# Fitting a helical minibinder to TusB

The site on TusB, a sulfur transfer complex subunit from Pasteurellaceae, posed a problem of mixed chemistry. Aromatic and aliphatic side chains, which favor burial, lay beside polar and charged groups, which are costly to take out of water without a partner. A minibinder of 63 residues had to accommodate both.

Target sequence: MLYTFAHASYDLVSFEQYIQAASPDDALLFWQDGVWALIKYADKLKDCCGKIYVLQQDLAARNLCLDHLSPYLAISELALSEWVTLTERYFPQFAR

Starting binder sequence: ENQARKDHRLFVKLLRETLQKLENGEMDAKQAEAFVRKYAKKLSKKMAKFFKLFAFAMAKANS

Predicted starting complex, target first:
């Protein structure tokens, strides 16, 4: 399944449930303002079994860099073409 | 194959086509919006919402 995160903040209890619901066969995509949630909840995401993706252009648009997270959290930054490939690989989509 | 899988396959096809046309200059952002509105009608309500969200993000990035 592909779970998409477009909001900068989530209710913490809800976000923990979303992390616990993700299996190793699932993907979490942070895009739009969701790139802020990725940074805010990075400690919670360490426990996530799903693959973590972020849209590169949304980081760039906000002047954000994830170098401080890369030693602790495996995150794949996607170009637009890679994002299309992600939507083909992971089915169905569900917005959180 | 069920209807949800067919709907997803069409979604991916349309999304890929939108990106290709934006990148090769066949569409600008306004033309992409019109393309999206036209072809979203071929998707289920849920998948049409995703198609519009993703395709409009692509148009913004390539404009």
């Amino acid at each position: 399944m592909l779970y998409t995160f477009a909001h900068a903040s989530y209710d913490l209890v809800s976000f923990e449930q979303y992390i616990q619901a993700a299996s190793p066969d699932d993907a979490l995509l942070f895009w739009q303002d969701g790139v802020w949630a990725l940074i805010k909840y990075a400690d919670k995401l360490k426990d996530c079994c799903g693959k973590i993706y972020v849209l590169q252009q949304d980081l760039a648009a906000r002047n954000l860099c994830l170098d401080h997270l890369s030693p602790y959290l495996a995150i794949s930054e996607l170009a637009l073409s890679e994002w299309v490939t992600l939507t083909e690989r992971y089915f169905p989509q569900f917005a959180r | 194959e069920n209807q949800a899988r067919k709907d997803h396959r069409l979604f991916v096809k349309l999304l890929r086509e939108t990106l290709q046309k934006l990148e090769n200059g066949e569409m600008d952002a306004k033309q992409a919006e019109a393309f999206v509105r036209k072809y979203a009608k071929k998707l289920s309500k849920k998948m049409a919402k995703f198609f519009k969200l993703f395709a409009f993000a692509m148009a913004k990035a390539n404009s």

All structures and binding outcomes described here were computed rather than measured.

In the starting model, binder helix 1 ran along the target's Leu80, Ser81, Val84, Thr87 and Glu88, reaching Phe91 in a loop. Binder helix 3 covered the target's Trp31, Trp83 and Thr87 and the stretch from Gln93 to Ala95. Each variant was made from, and compared with, the best design so far, called the incumbent.

## Helix 1 around the target's Thr87

For the Phe11→Ser and Leu15→Thr variant, the predicted strength of binding shrank sharply. These helix 1 residues had rested against the target's Thr87 and Val84, respectively, and after the mutations the binder could not be placed reliably. Small polar side chains probably left that surface poorly covered, although neither mutation was tested alone.

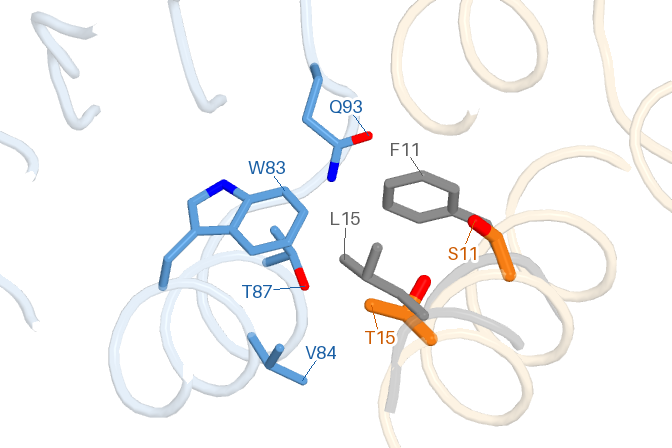
Leu15→Thr and Phe11→Ser near the target's Trp83, Val84, Thr87 and Gln93, with old side chains in gray, new ones in orange and target residues in blue. Dashes in these pictures mark polar contacts in a single prediction; the discussion ignores those that don't recur across predictions.

For binding to the target, Phe11→Asn with Phe50→Tyr was predicted to be detrimental. The binder's Phe11 had met the target's Thr87, while Phe50, on helix 3, had lain along the target's Gln93, Phe94 and Ala95. No dependable pose emerged, and the cost could have come from the lost ring, the added hydroxyl or both.

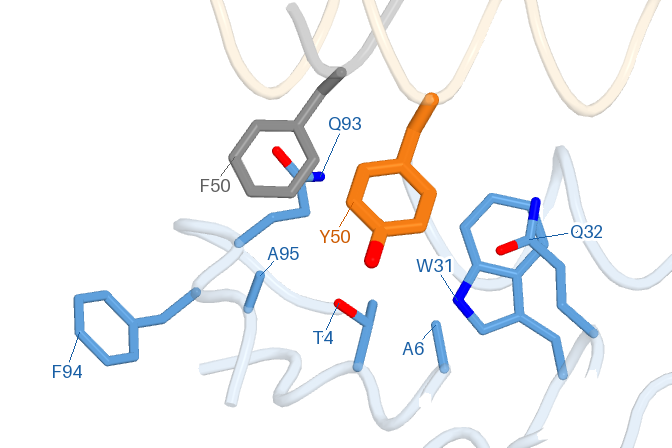
Phe50→Tyr, with the variant laid onto the earlier design's pose, near the target's Trp31, Gln93, Phe94 and Ala95.

His8→Ser seemed to diminish predicted affinity greatly. On helix 1, His8 had hydrogen-bonded to the backbone of the target's Thr87 and leaned against its Phe91, whereas the variant had no well-defined pose. Serine can also form hydrogen bonds, but it was probably too short to reach, and it offered no ring to the phenylalanine.

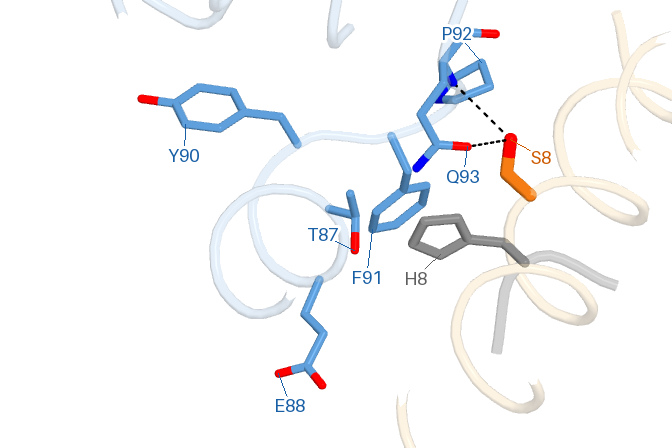
His8→Ser near the target's Thr87, Glu88 and Phe91.

## Helix 3 and the target's tryptophans

After Phe50→Val and Phe54→Tyr, the binder was predicted to hold the target far more tightly than the incumbent did, and both mutations were carried forward. Val50 kept contact with the target's Gln93 but gave up Phe94 and Ala95. Tyr54 met the target's Trp31, Trp83 and Thr87, as the phenylalanine had, while the binder's Phe11 lost its contact with that threonine.

These contacts did not explain the gain. A smaller residue at 50 may have let helix 3 settle better, or tyrosine may have suited a patch that mixed rings with polar groups. Neither mutation could be credited alone.

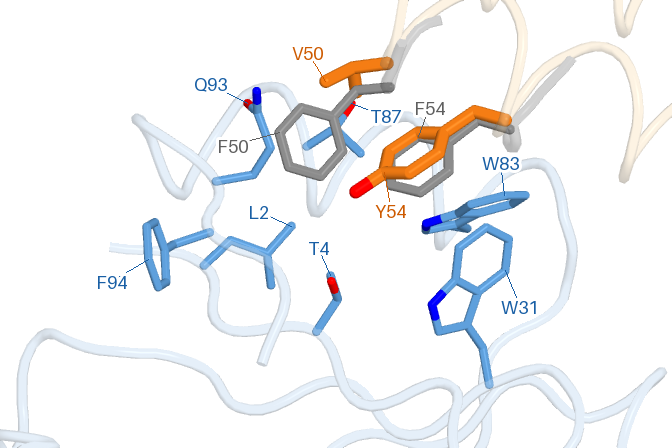
Phe54→Tyr and Phe50→Val near the target's Trp31, Trp83, Thr87, Gln93 and Phe94.

## From the target's Phe91 to Leu80

For the Ala4→Ser variant, the computed strength of binding fell steeply. Early in helix 1, Ala4 had only grazed the target's Phe91, and serine made no lasting contact. So small a change hardly accounted for the result, though serine's weaker preference for helices may have loosened this end of the binder.

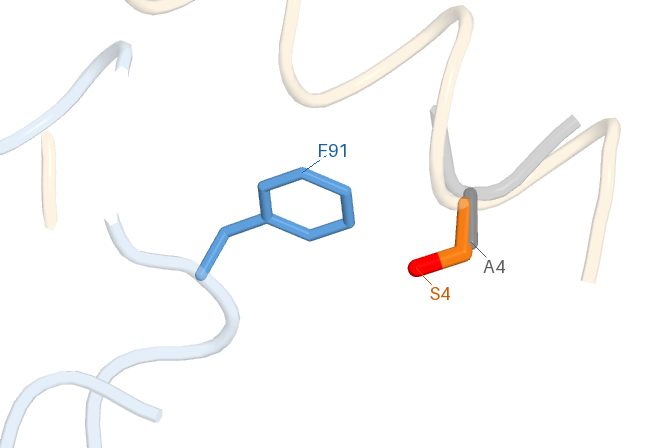
Ala4→Ser beside the target's Phe91.

Arg16→Gln was strongly detrimental to predicted binding. From helix 1, Arg16 had lain against the target's Val84 and formed a salt bridge with its Glu88. Glutamine is shorter and uncharged, and the variant could not be positioned with confidence, suggesting that arginine's charge and reach helped anchor the helix.

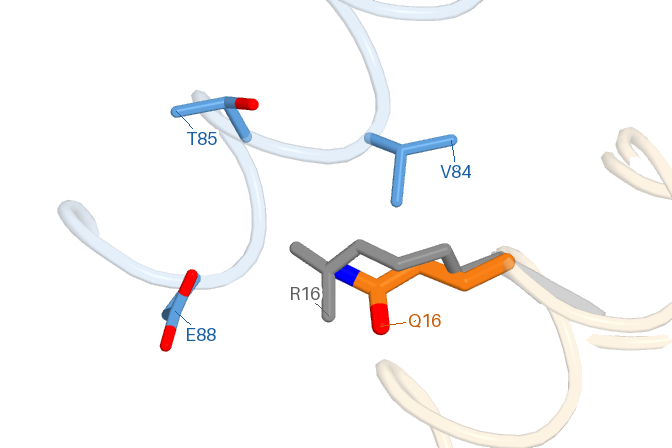
Arg16→Gln near the target's Val84, Thr85 and Glu88.

Asn62→Val seemed to enhance modelled affinity, and it joined the incumbent. At the end of helix 3, old and new side chains alike only brushed the target's Leu80. A nonpolar neighbor may have suited that leucine better than an amide, but no new contact confirmed this.

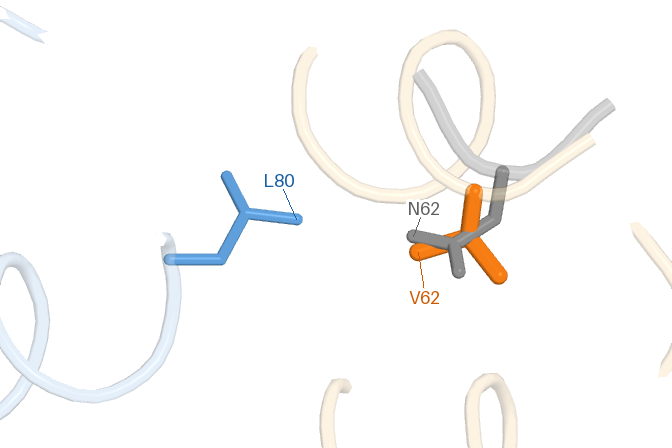
Asn62→Val beside the target's Leu80.

## Both helices, between the target's Val84 and Gln93

After Leu15→Tyr and Leu53→Val, the binder was expected to hold on far more loosely than the incumbent. Leu15 on helix 1 had covered the target's Val84, and Leu53 on helix 3 had covered the target's Trp31. The variant had no reliable pose. Tyrosine may have been too bulky for the first site, or valine too short for the second.

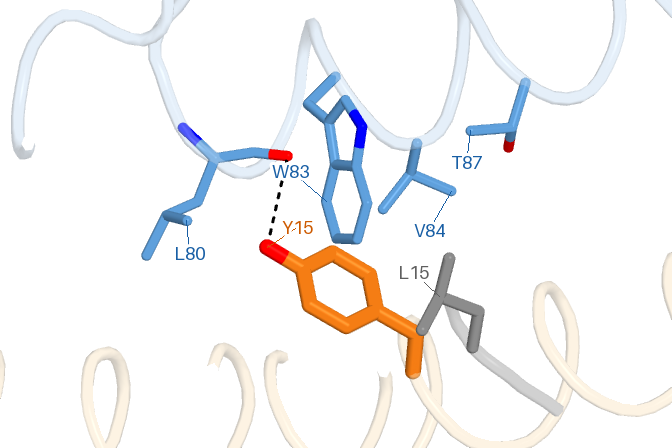
Leu15→Tyr near the target's Leu80, Trp83, Val84 and Thr87.

For the Val50→Ile variant, the predicted strength of binding persisted at about the same level, so valine stayed. Valine had sat against the target's Gln93, which isoleucine only skimmed. Both side chains are nonpolar and branch close to the backbone, and the extra carbon apparently added nothing useful.

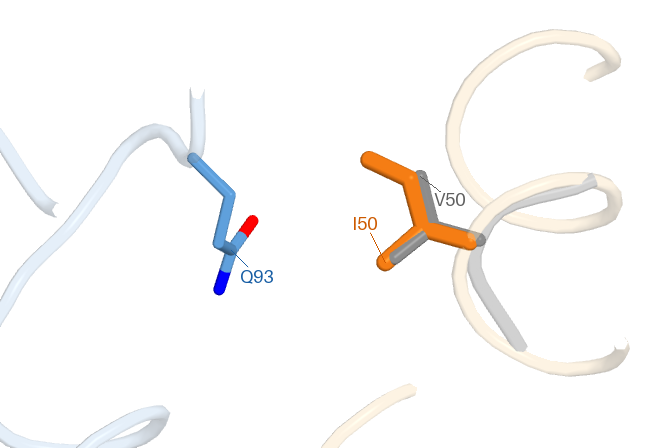
Val50→Ile beside the target's Gln93.

For modelled binding, His8→Trp with Met47→Asp was highly detrimental. The binder's His8 had engaged the target's Thr87 backbone and Phe91, while Met47, on helix 3, had lightly touched the target's Gln93. No convincing pose remained. Tryptophan may have been unable to reproduce histidine's hydrogen bond in the space available, or aspartate may have brought an unpaired charge to the interface.

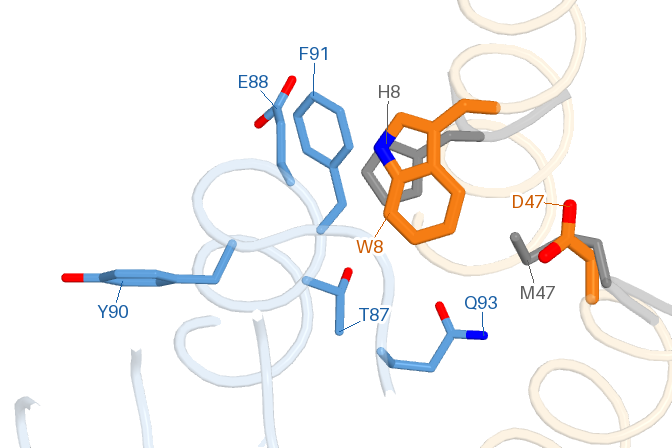
His8→Trp and Met47→Asp, with the variant laid onto the earlier design's pose, near the target's Thr87, Phe91 and Gln93.

Val12→Arg with Met47→Tyr seemed to diminish computed affinity severely. Val12 on helix 1 had nestled against the target's Glu88, and the binder's Met47 had just reached the target's Gln93. Arginine beside glutamate looks attractive on paper, yet the variant's placement was uncertain. Either larger side chain could have crowded the interface, and that glutamate already had a partner in the binder's Arg16.

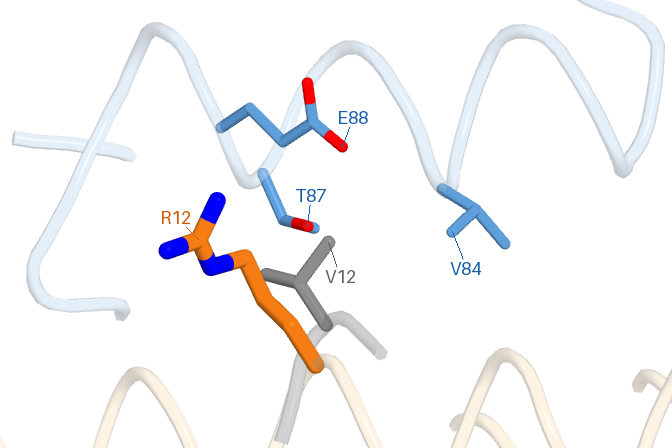
Val12→Arg near the target's Val84, Thr87 and Glu88.

## Along the face of helix 3

After Val50→Asn and Tyr54→Phe, the binder's predicted hold was much looser than the incumbent's. Asn50 hydrogen-bonded to the target's Gln93, where valine had simply rested. Phe54 kept tyrosine's contacts with the target's Trp31, Trp83 and Thr87 and added its Thr4 and Gln93, and the binder's Phe11 also reached that glutamine.

Added contacts thus did not guarantee a better design. The hydrogen bond may not have repaid the cost of stripping water from asparagine, or the tyrosine hydroxyl may have mattered.

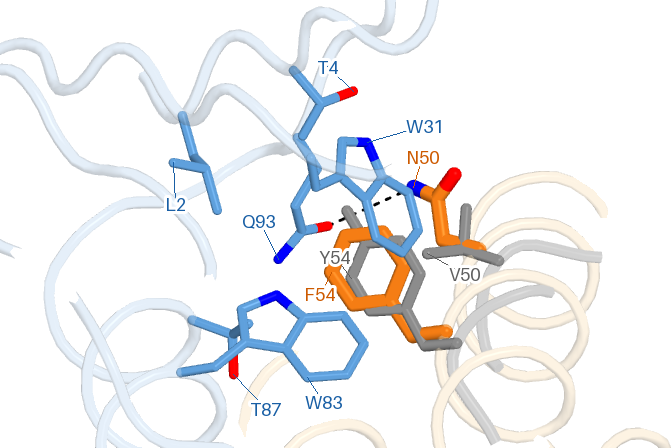
Tyr54→Phe and Val50→Asn near the target's Thr4, Trp31, Trp83, Thr87 and Gln93.

For the Ala34→Arg and Met58→Phe variant, the modelled strength of binding dropped markedly. Binder position 34, on helix 2, had no persistent target contact in either form. On helix 3, Met58 had lain against the target's Trp83, but phenylalanine met its Leu80 instead. The rigid ring may have fitted less well than flexible methionine, and arginine may have disturbed the binder's own fold.

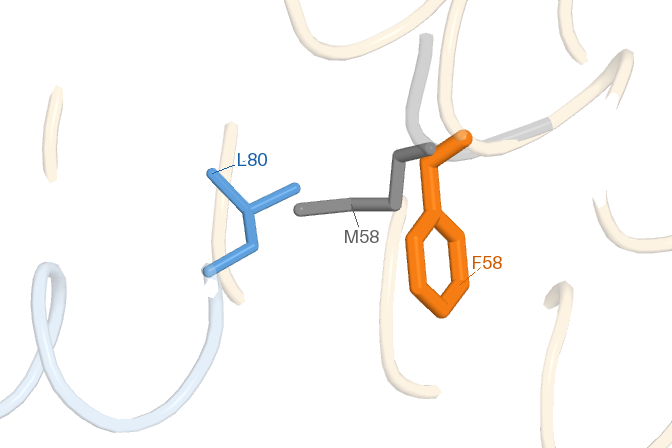
Met58→Phe, with the old binder laid onto the new pose, beside the target's Leu80.

Val50→Ile with Met58→Phe was detrimental to predicted binding. Ile50 again only skimmed the target's Gln93. This time Phe58 retained the target's Trp83 and added its Leu80 and Val84, while the binder's Ala57 also reached that tryptophan. Because Val50→Ile alone had been about neutral, phenylalanine was the likelier cause, though the contacts did not show why.

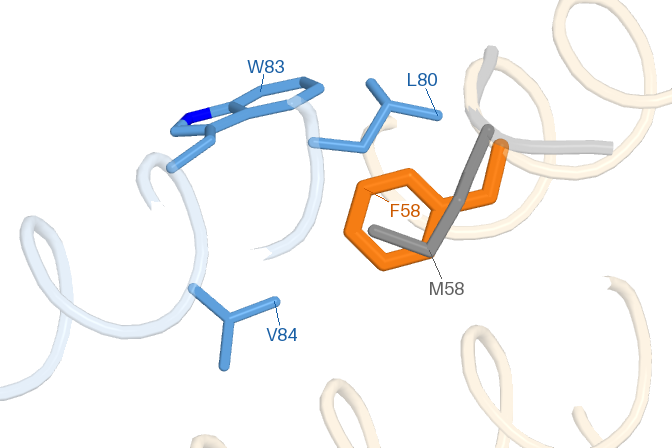
Met58→Phe near the target's Leu80, Trp83 and Val84.

## The periphery and the face of helix 1

Glu1→Asn with Tyr39→Asn seemed to enhance predicted affinity, and both mutations were kept. Neither binder position, one in the terminal loop and the other on helix 2, made sustained contact with the target before or after. Any effect was presumably indirect, perhaps through the binder's charge or fold.

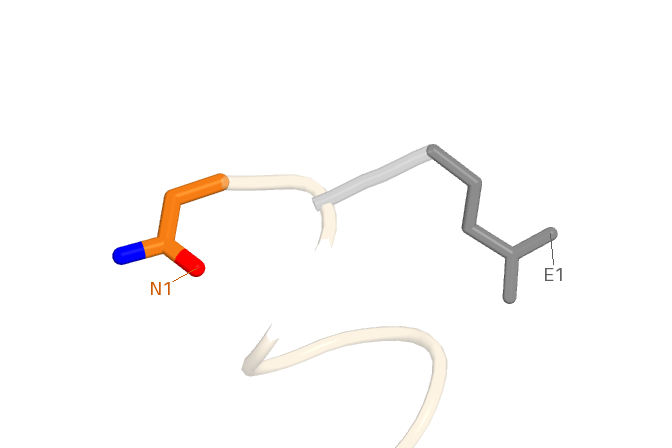
Glu1→Asn, with the old binder laid onto the new pose and no target residue close enough to be drawn.

After Phe11→Asn, the binder was predicted to hold the target far more loosely than the incumbent did. In that incumbent, Phe11 once again rested on the target's Thr87, whereas asparagine found no stable partner on the target and the pose shifted. The binder's His8 gained a hydrogen bond and close contact with the target's Thr87 but left its Glu88, which the binder's Arg9 now touched. The binder's Arg16 and Leu53 also parted from the target's Val84 and Trp31, respectively. As both earlier variants with a polar residue here had also fared worse, the ring probably helped seat the whole binder.

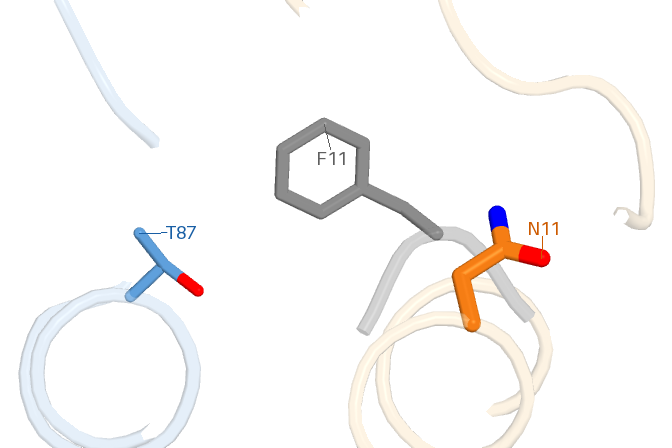
Phe11→Asn beside the target's Thr87.

## The interface as a whole

The best design carried Glu1→Asn, Tyr39→Asn, Phe50→Val, Phe54→Tyr and Asn62→Val. It was predicted to bind far better than the start, with a confidently modelled interface.

Final binder sequence: NNQARKDHRLFVKLLRETLQKLENGEMDAKQAEAFVRKNAKKLSKKMAKVFKLYAFAMAKAVS

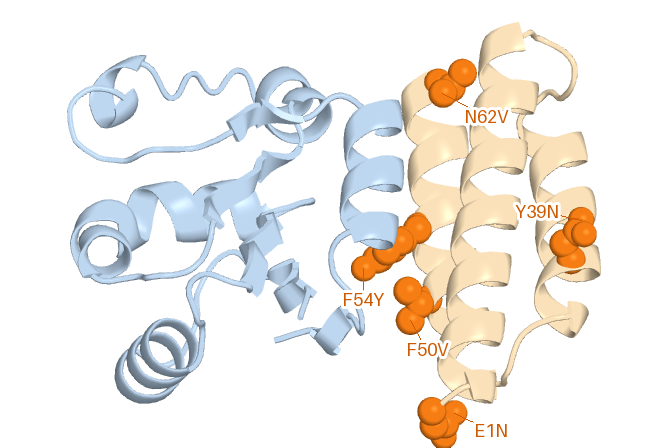
The whole final complex, with the target in pale blue, the binder in pale orange and side chains that differ from the start as orange spheres.

On binder helix 1, the predictions favored histidine at 8 for the target's Thr87 backbone and Phe91, phenylalanine at 11 for its Thr87, and arginine at 16 for its Glu88. The binder's aliphatic Val12, Leu15 and Leu19 completed that face, although the first two were changed only in pairs and the last was never varied.

On helix 3, they favored a compact, branched nonpolar residue at 50 beside the target's Gln93, together with tyrosine at 54 against its tryptophans. The binder's Leu53 and flexible Met58 also covered those rings, while its Ala61 and Val62 lay near the target's Leu80.

The predictions argued against serine at binder positions 4 or 8, a small polar residue at 11, and giving up arginine at 16. With less certainty, because the mutations came in pairs, they also disfavored bulkier residues at 8, 12, 15 and 58, and asparagine at 50.